# Fitting a nanobody to a Nitrososphaera ATPase

How does a binder cover a surface where greasy side chains lie among hydroxyls, amides and acids? Burying the nonpolar groups is favorable, but every polar group buried with them gives up water and needs a new partner. That was the problem posed by our target, a RecA-superfamily ATPase from Nitrososphaera, possibly involved in signal transduction.

The target sequence: MGDSREVPERKMAKGRAPTGISEFDAMLNGGFMKGDCVLVTGAAGTGKTNLALQFLYNGVVKYGENAVYVTFEQMPDQIYRDAKNLGMNLEKLEEENRLKVISTSPDVLVQNQDMISEFSSERAERIVIDSISYFELSRKNSVRDEIYTLIRYLKTKGATSMLLHEAQADTAHGFGSYDHGLSFLADTVVVLKYVEIESAIRRAVAILKMRGSDHEKTLREIRITSKGIEVGGSFEQWEGVLSGAPHKSFALRVSKAFGGI

We began with this 114-residue nanobody: QVQLVESGGGLVQAGGSLRLSCAASGSISSALTAGWYRQAPGKQRELVAAIDYSGSIDYADSVKGRFTLSRDNAKNTVYLQMNSLKPEDTAVYYCNVFKRRSYWGQGTQVTVSS

Here is the predicted structure of the unmutated complex.
């Protein structure tokens, strides 16, 4: 009865790859599954790059891992500066051969994926691709197949990978409607989103999917500080936050309407 | 916004040499990659050679040792020196510059006769 398809002893061989952000790792029931592919999607400014940089940095300094950051957007000097402003000296880690920043193009990467794994004599345990959205800018009709091939490559190398994807601001309805099916390819899907509550713009994180592990089911507030991402509380007094149309619960509205509260 | 114009293609006998040039209408010093791709009839476009921000160059295995990529940032120009040409090098050669998005030239034909 289902035991041949769900054998717990075989799943117990998988370790965790914690982000080093305590409350976020708690949402992941201890961290991402080691060797898995994580899709992180959200609009510009929601914290995707900050999360990715912390994931890599903590992997190196807290967990003794080797890391690779691939960017299609910025020169390495700019990445070093941005990370240093958050207290993360990536340039020093690269000088020590524990982290590598690769600035390249999607076309070059697709045809030379070994550039990711050619990291001295050591295998990279954590890899970030910032951002797979640039595949759409460089390619026509093969984007999904190219991303699938990249995911297979990363999993074959045993890396815990994070693929960043920029969501369009005008597609805030439903988290899966704009990803071109990418969420089906990933083992874990993390969403970073702006929400408007009481005329204030706030940031939130949700974990939509995590194969092989339990995970936090609620939307949690986040803040981006000089020490990195901090995870706050849920939005229990509000309905519709994930859909982008938040409103206070009916019980609160009734209380206010009767002037007592 | 970058416009790319290739030159230097043509007909050459096997074992000969050609030098391709790609003139860019804007600065290429800020490009993450710049290089050359080729497409033979009935085949997919493939990387020939690309240079990244750091000056590191990737060559396709089929052209290593025969082709040399170079970049002149002051002239906004990318060059491909092709030596020891073979009939299988026959293709349309496209210049590419990646600067937040891909920019492509119109292509220049290279034909290597046996």
């Amino acid at each position: 009865m289902g035991d041949s398809r769900e054998v717990p002893e075989r799943k117990m061989a998988k370790g965790r790859a914690p982000t080093g952000i305590s409350e976020f790792d708690a949402m992941l029931n201890g961290g991402f599954m080691k060797g898995d592919c994580v899709l992180v999607t959200g609009a510009a400014g929601t914290g995707k790059t900050n999360l990715a940089l912390q994931f890599l940095y903590n992997g190196v300094v807290k967990y003794g891992e080797n890391a690779v950051y691939v960017t299609f957007e910025q020169m390495p000097d700019q990445i070093y500066r941005d990370a240093k402003n958050l207290g993360m000296n990536l340039e020093k880690l690269e000088e020590e051969n524990r982290l590598k920043v690769i600035s390249t193009s999607p076309d070059v990467l697709v045809q030379n994926q070994d550039m990711i794994s050619e990291f001295s004599s050591e295998r990279a345990e954590r890899i970030v691709i910032d951002s797979i959205s640039y595949f759409e800018l460089s390619r026509k009709n093969s984007v999904r197949d190219e991303i699938y091939t990249l995911i297979r490559y990363l999993k074959t190398k045993g890396a815990t990978s994070m693929l960043l994807h920029e969501a369009q601001a005008d597609t805030a309805h439903g988290f899966g409607s704009y990803d071109h099916g990418l969420s089906f390819l990933a083992d874990t899907v993390v969403v970073l989103k702006y929400v408007e509550i009481e005329s204030a713009i706030r940031r939130a994180v949700a974990i939509l999917k995590m194969r092989g592990s339990d995970h936090e089911k609620t939307l949690r507030e986040i803040r981006i500080t000089s020490k990195g991402i901090e995870v706050g509380g849920s939005f229990e007094q509000w309905e519709g936050v994930l859909s982008g149309a938040p409103h206070k619960s009916f019980a609160l509205r009734v209380s206010k309407a009767f002037g007592g509260i | 916004q970058v416009q790319l114009v290739e030159s230097g293609g043509g007909l050459v006998q096997a074992g000969g040499s050609l030098r391709l040039s790609c003139a860019a209408s804007g600065s290429i010093s800020s490009a993450l990659t710049a290089g050359w791709y080729r497409q033979a009839p009935g085949k997919q476009r493939e990387l020939v050679a690309a240079i990244d921000y750091s000056g590191s160059i990737d060559y396709a295995d089929s052209v290593k040792g025969r082709f040399t990529l170079s970049r002149d940032n002051a002239k906004n120009t990318v060059y491909l020196q092709m030596n020891s040409l073979k009939p299988e090098d026959t293709a349309v050669y496209y210049c590419n510059v990646f600067k937040r998005r891909s920019y492509w030239g119109q292509g220049t034909q290279v034909t290597v006769s046996s």

All structures and binding effects here were computed, and experiments would be needed to confirm them. Residues are numbered sequentially along each chain, without an antibody numbering scheme. Each mutant was built on the best design so far, the baseline, and compared with it.

## The three binding loops

Y53F, in CDR2, gave a worse predicted binder. It kept the aromatic ring and removed the hydroxyl. Neither the starting design nor this mutant could be placed reliably on the target, so no contact explained the loss.

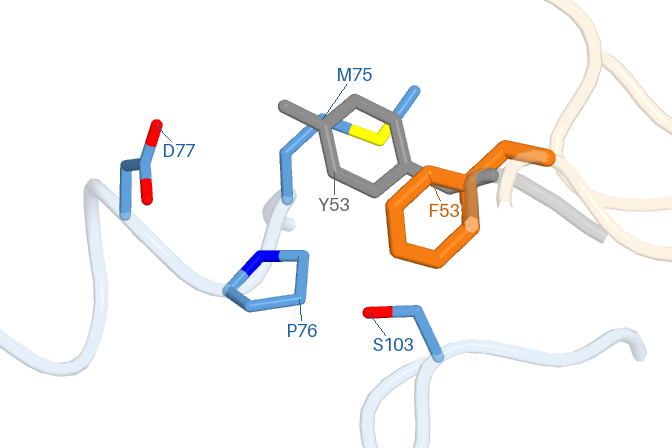
Y53F near target Met75, Pro76, Asp77 and Ser103, with the old side chain gray, the new one orange and target residues blue, as in all the close-ups. These views use one predicted model apiece and draw its polar contacts as dashes; some don't hold up in repeat predictions, and the text doesn't count them.

With L32Y/T33L/S102F in place, predicted binding was weaker than for the baseline. All three substitutions added bulk, two in CDR1 and one in CDR3. The binding position stayed uncertain, and their effects could not be separated.

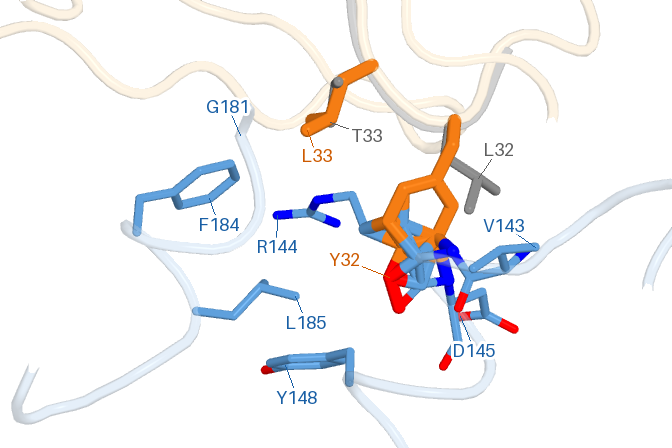
L32Y/T33L, with the old binder laid onto the new pose, near target Arg144, Tyr148 and Phe184.

T33E weakened the computed affinity. A small CDR1 hydroxyl side chain became a longer, charged one, but with no dependable model of either complex, the cause was unclear.

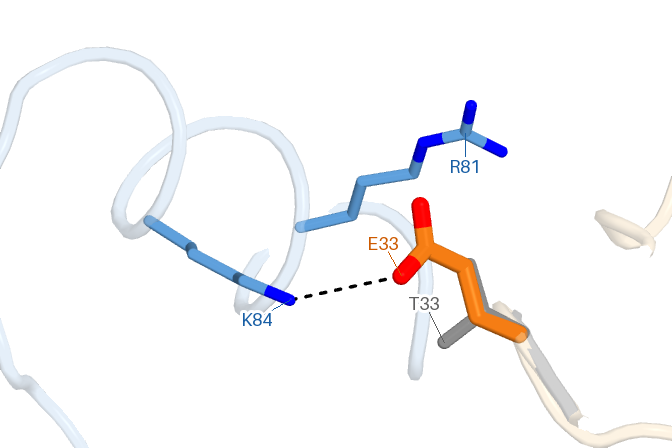
T33E, with the old binder laid onto the new pose, near target Arg81 and Lys84.

S29G/A50M/R101Y was also expected to compromise binding. It added flexibility to CDR1 and bulk to CDR2, and removed a positive charge from CDR3. Again there were no trustworthy contacts to interpret, and we still had the starting design as our baseline.

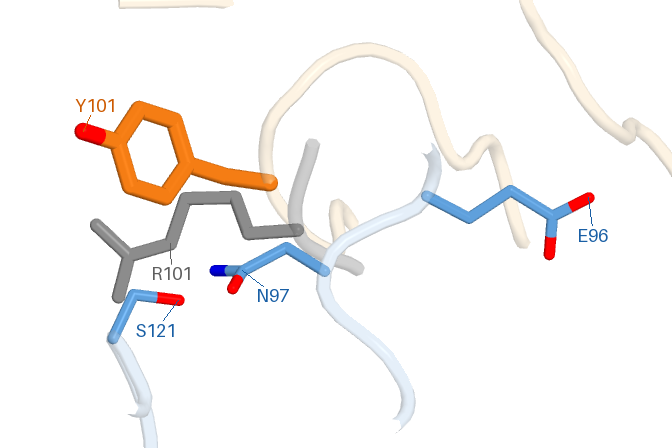
R101Y, with the old binder laid onto the new pose, near target Glu96, Asn97 and Ser121.

## Position 58 in CDR2

Taken alone, the D58A mutant was predicted to bind more tightly, and it became the baseline. The nanobody now settled into a credible position, with its Ala58 just grazing target Asn112. So light a contact could hardly account for the gain. More plausibly, the aspartate had been costly to strip of water beside the target's nonpolar Val108, where a methyl group was easily accommodated.

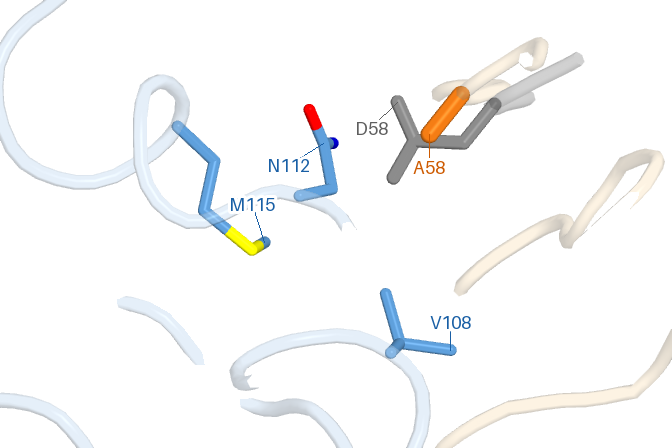
D58A near target Val108, Asn112 and Met115.

## CDR1 and CDR3 around target Phe72 and Ser105

L32D/T33E/R101K made a far worse predicted binder, with no reliable docking position. In the baseline, binder Leu32 had rested against target Phe72, Glu73, Met75 and Thr104. Binder Thr33 had touched target Thr104, Ser105 and Val108, hydrogen bonding to the serine, while binder Arg101 had made no lasting contact. Pushing two carboxylates into a partly nonpolar patch, close to a target glutamate, was a likely cause, although the substitutions were not tested separately here.

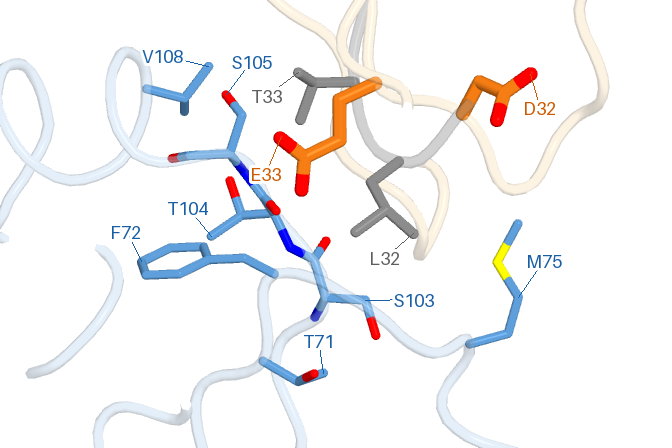
L32D/T33E, laid onto the earlier design's pose, near target Phe72, Met75, Thr104, Ser105 and Val108.

With N96H/F98V/S102Y in CDR3, modelled binding was far weaker and the complex again became uncertain. Binder Phe98 had covered target Phe72, Ser105 and Pro106, a reach that valine could not match. Binder Ser102 had hydrogen bonded to target Asp107, which binder Asn96 had brushed. Lost aromatic packing, crowding around the aspartate, or both could have been responsible.

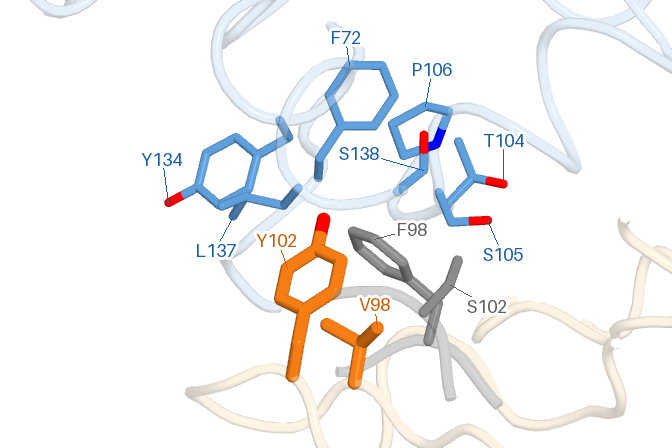
F98V/S102Y near target Phe72, Ser105, Pro106 and Tyr134.

A31S/L32Y/R100V sharply lowered the predicted affinity and left no convincing binding position. Binder Ala31 had only skimmed target Met75, and binder Arg100 had done the same at target Tyr134 and Leu137. Leu32 had been much more closely engaged, so an oversized tyrosine there was a reasonable suspect, though an unproven one.

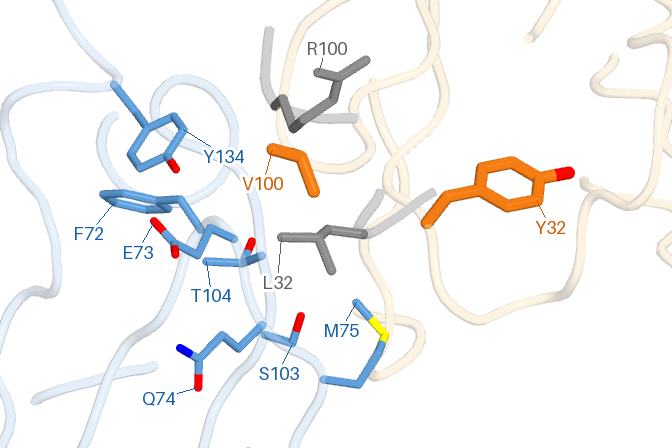
L32Y/R100V near target Phe72, Glu73, Met75 and Tyr134.

T33L by itself was expected to compromise binding severely. The threonine's contacts with target Thr104, Ser105 and Val108 gave way to a complex that could not be modelled with confidence. Leucine is longer and lacks the hydroxyl, and it may simply have needed more room than this spot offered.

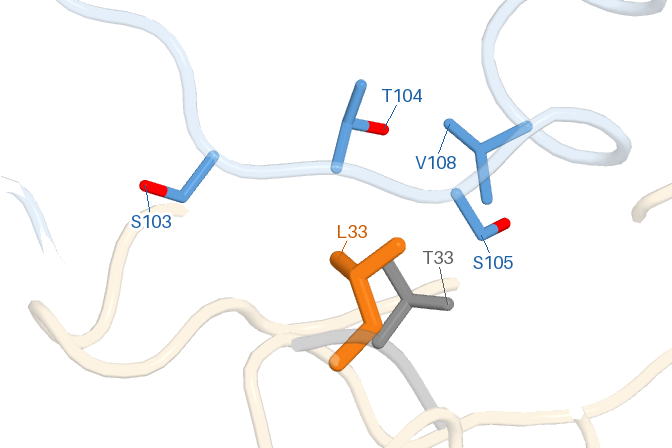
T33L near target Ser103, Thr104, Ser105 and Val108.

The F98Y mutant was predicted to bind more tightly than the baseline, and we carried it forward alongside D58A. The ring kept its contacts with target Phe72, Ser105 and Pro106, and the added hydroxyl formed a hydrogen bond to the Phe72 backbone. Binder Arg100 also came to lie against target Glu73. The gain plausibly came from adding a polar partner without sacrificing any packing.

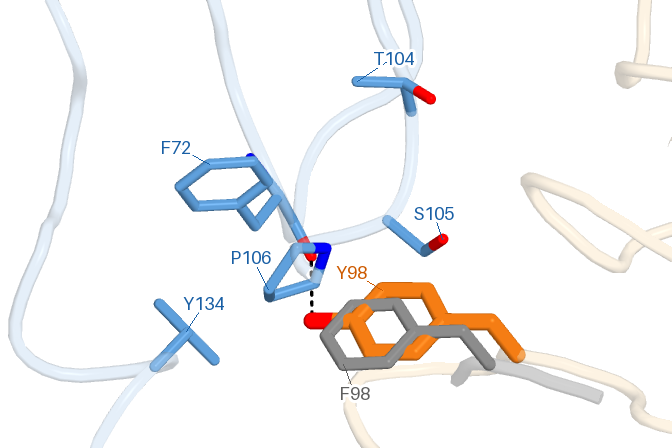
F98Y near target Phe72, Thr104, Ser105, Pro106 and Tyr134.

## Around target Val108 and Met75

A50Q, in CDR2, produced a worse binder in the model. The alanine had scarcely reached target Val108, whereas the glutamine pressed against it. More contact did not help, perhaps because a valine side chain offers an amide nothing to replace its hydrogen bonds with water.

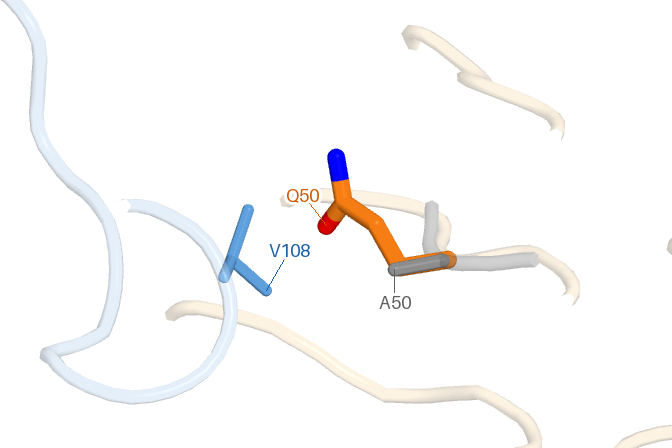
A50Q beside target Val108.

With T33I in place, predicted binding was weaker than for the baseline. Isoleucine still touched target Thr104, Ser105 and Val108, but the hydrogen bond to Ser105 disappeared, and binder Leu32 lost its contact with Thr104. That neighboring loss suggested that the larger side chain was nudging CDR1 away from the surface.

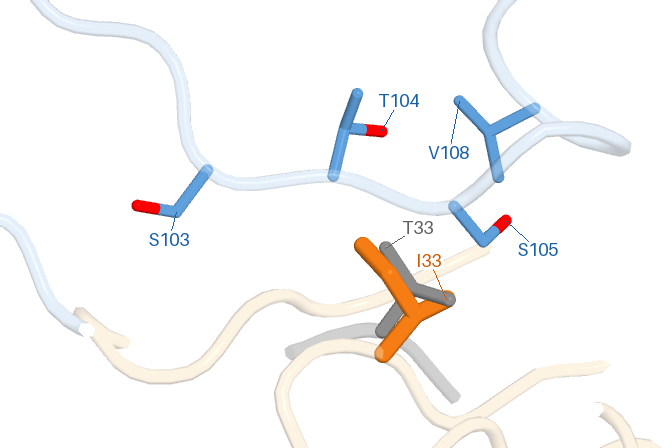
T33I near target Ser103, Thr104, Ser105 and Val108.

S30V left the computed affinity essentially as it was, and we kept the serine. Both side chains made only glancing contact with target Met75, so this CDR1 position was probably too peripheral for extra hydrophobicity to count.

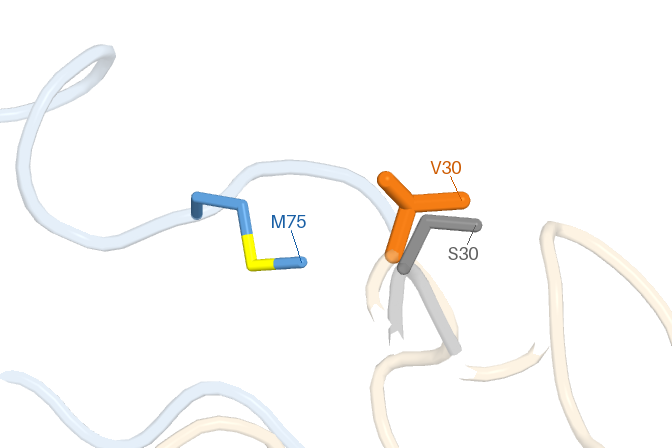
S30V beside target Met75.

## Across the interface, from target Glu73 to Met115

T33A/S56D/R100S was expected to improve binding, and it became the baseline. Binder Ala33 gave up the hydrogen bond to target Ser105 and only lightly touched Ser105 and Val108. In CDR2, Asp56 lay against target Met115, where the serine had made no consistent contact. In CDR3, Ser100 lost the arginine's salt bridge to target Glu73 and merely brushed the surface.

Contacts shifted elsewhere too. Binder Asp52 gained a hydrogen bond to target Thr104, while framework Tyr37 formed one to target Asp107, and framework Leu47 leaned on that aspartate. Hydrogen bonds from binder Ser102 to Asp107 and from the Leu47 backbone to target Gln111 were lost. The nanobody appeared to have reseated itself, though this mutant alone could not say which substitution was responsible.

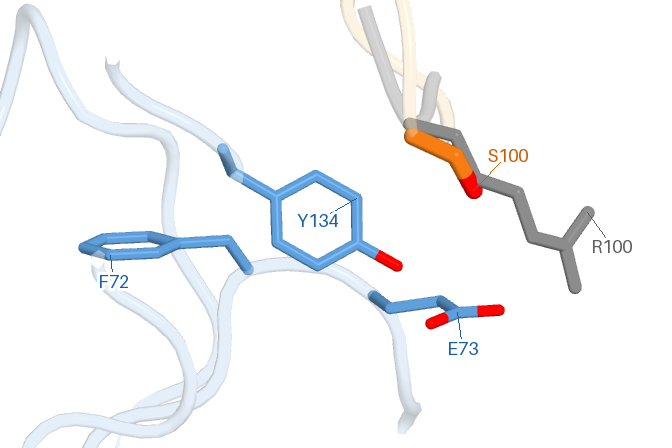
R100S near target Phe72, Glu73 and Tyr134.

The Y59Q mutant, in CDR2, was predicted to bind about as tightly as the baseline and was not kept. The backbone hydrogen bond between binder Tyr59 and target Gln111 faded to a slight contact. Binder Ser54 gained a contact with target Ile102, while Leu47 lost its own with Asp107. These changes may have roughly cancelled.

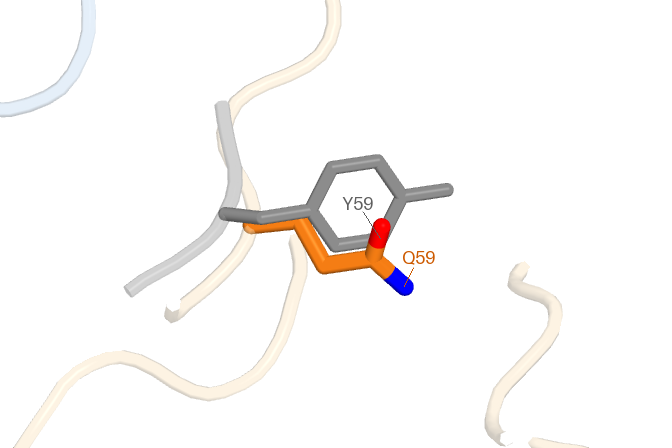
Y59Q, with no target residue close enough to be drawn.

Y53K gave a far worse predicted binder, which no longer docked convincingly. Binder Tyr53 had lain against target Met75, Pro76 and Ser103, with a backbone-to-backbone hydrogen bond to Ser103. Lysine could in principle make that bond, so losing a broad ring against methionine and proline, and putting a charge there, seemed the likelier cause. The earlier Y53F result hinted that the hydroxyl mattered too, although its contacts were unknown.

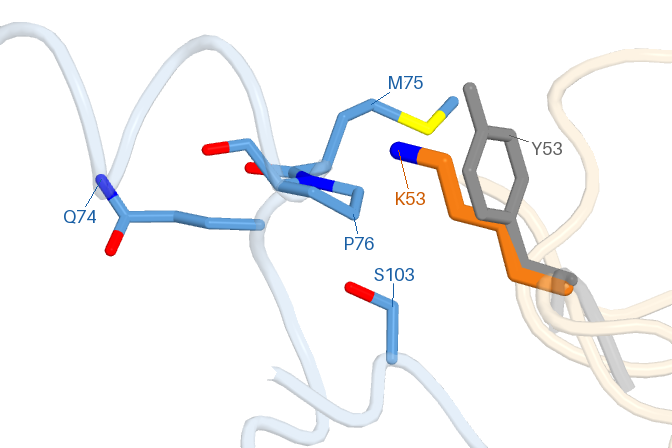
Y53K, laid onto the earlier design's pose, near target Gln74, Met75, Pro76 and Ser103.

With D56S/Y98F/S100R in place, predicted binding was about the same, and the baseline stayed. Binder Ser56 only grazed target Asn112 and Met115. Phe98 kept its packing but lost the hydrogen bond to the target Phe72 backbone, and Arg100 did not recover its salt bridge.

These three reversions left only T33A and D58A, yet the mutant matched a design well ahead of D58A alone. That pointed to Ala33 as a real contributor, and suggested that small size mattered more there than the hydrogen bond to target Ser105.

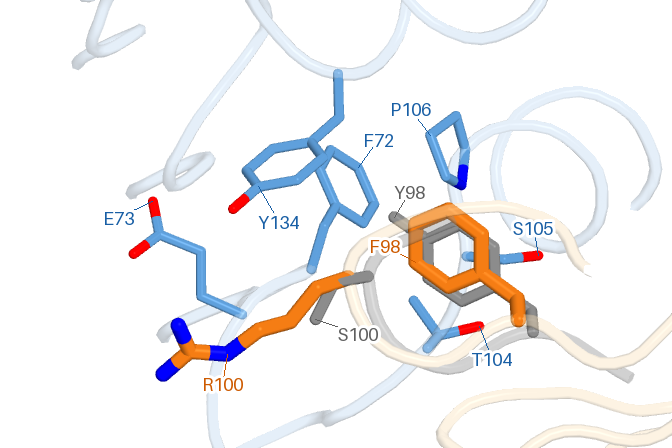
Y98F/S100R near target Phe72, Glu73, Ser105, Pro106 and Tyr134.

## What this target asked of a binder

The best design carried T33A/S56D/D58A/F98Y/R100S. It was predicted to bind far better than the start, with moderate confidence in its interface.

Its sequence: QVQLVESGGGLVQAGGSLRLSCAASGSISSALAAGWYRQAPGKQRELVAAIDYSGDIAYADSVKGRFTLSRDNAKNTVYLQMNSLKPEDTAVYYCNVYKSRSYWGQGTQVTVSS

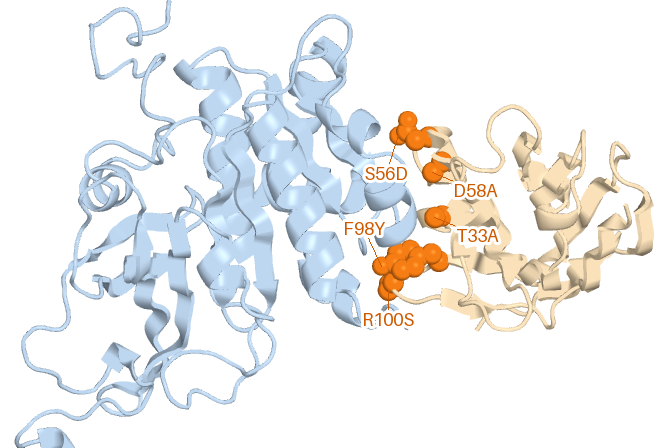
The whole final complex, with the target pale blue, the binder pale orange and side chains that differ from the start as orange spheres.

The predictions favored nonpolar cover for the target's Phe72, Met75, Pro76 and Pro106. On the binder, that meant leucine at 32, tyrosine at 53 and an aromatic ring at 98, where a hydroxyl helped in one setting but looked dispensable in another. Polar support came from binder Asp52 to target Thr104, from Tyr37 to Asp107, and from the backbones of Tyr53 and Tyr59 to Ser103 and Gln111. Binder Leu47 added packing against target Asp107 and Gln111.

Near target Val108, the predictions favored restraint, with alanine at binder positions 33, 50 and 58. Positions 30 and 59 tolerated the changes tried, and the salt bridge from 100 appeared unnecessary. They argued against larger side chains at 33, glutamine at 50, aspartate at 58, and replacing Tyr53, especially with lysine.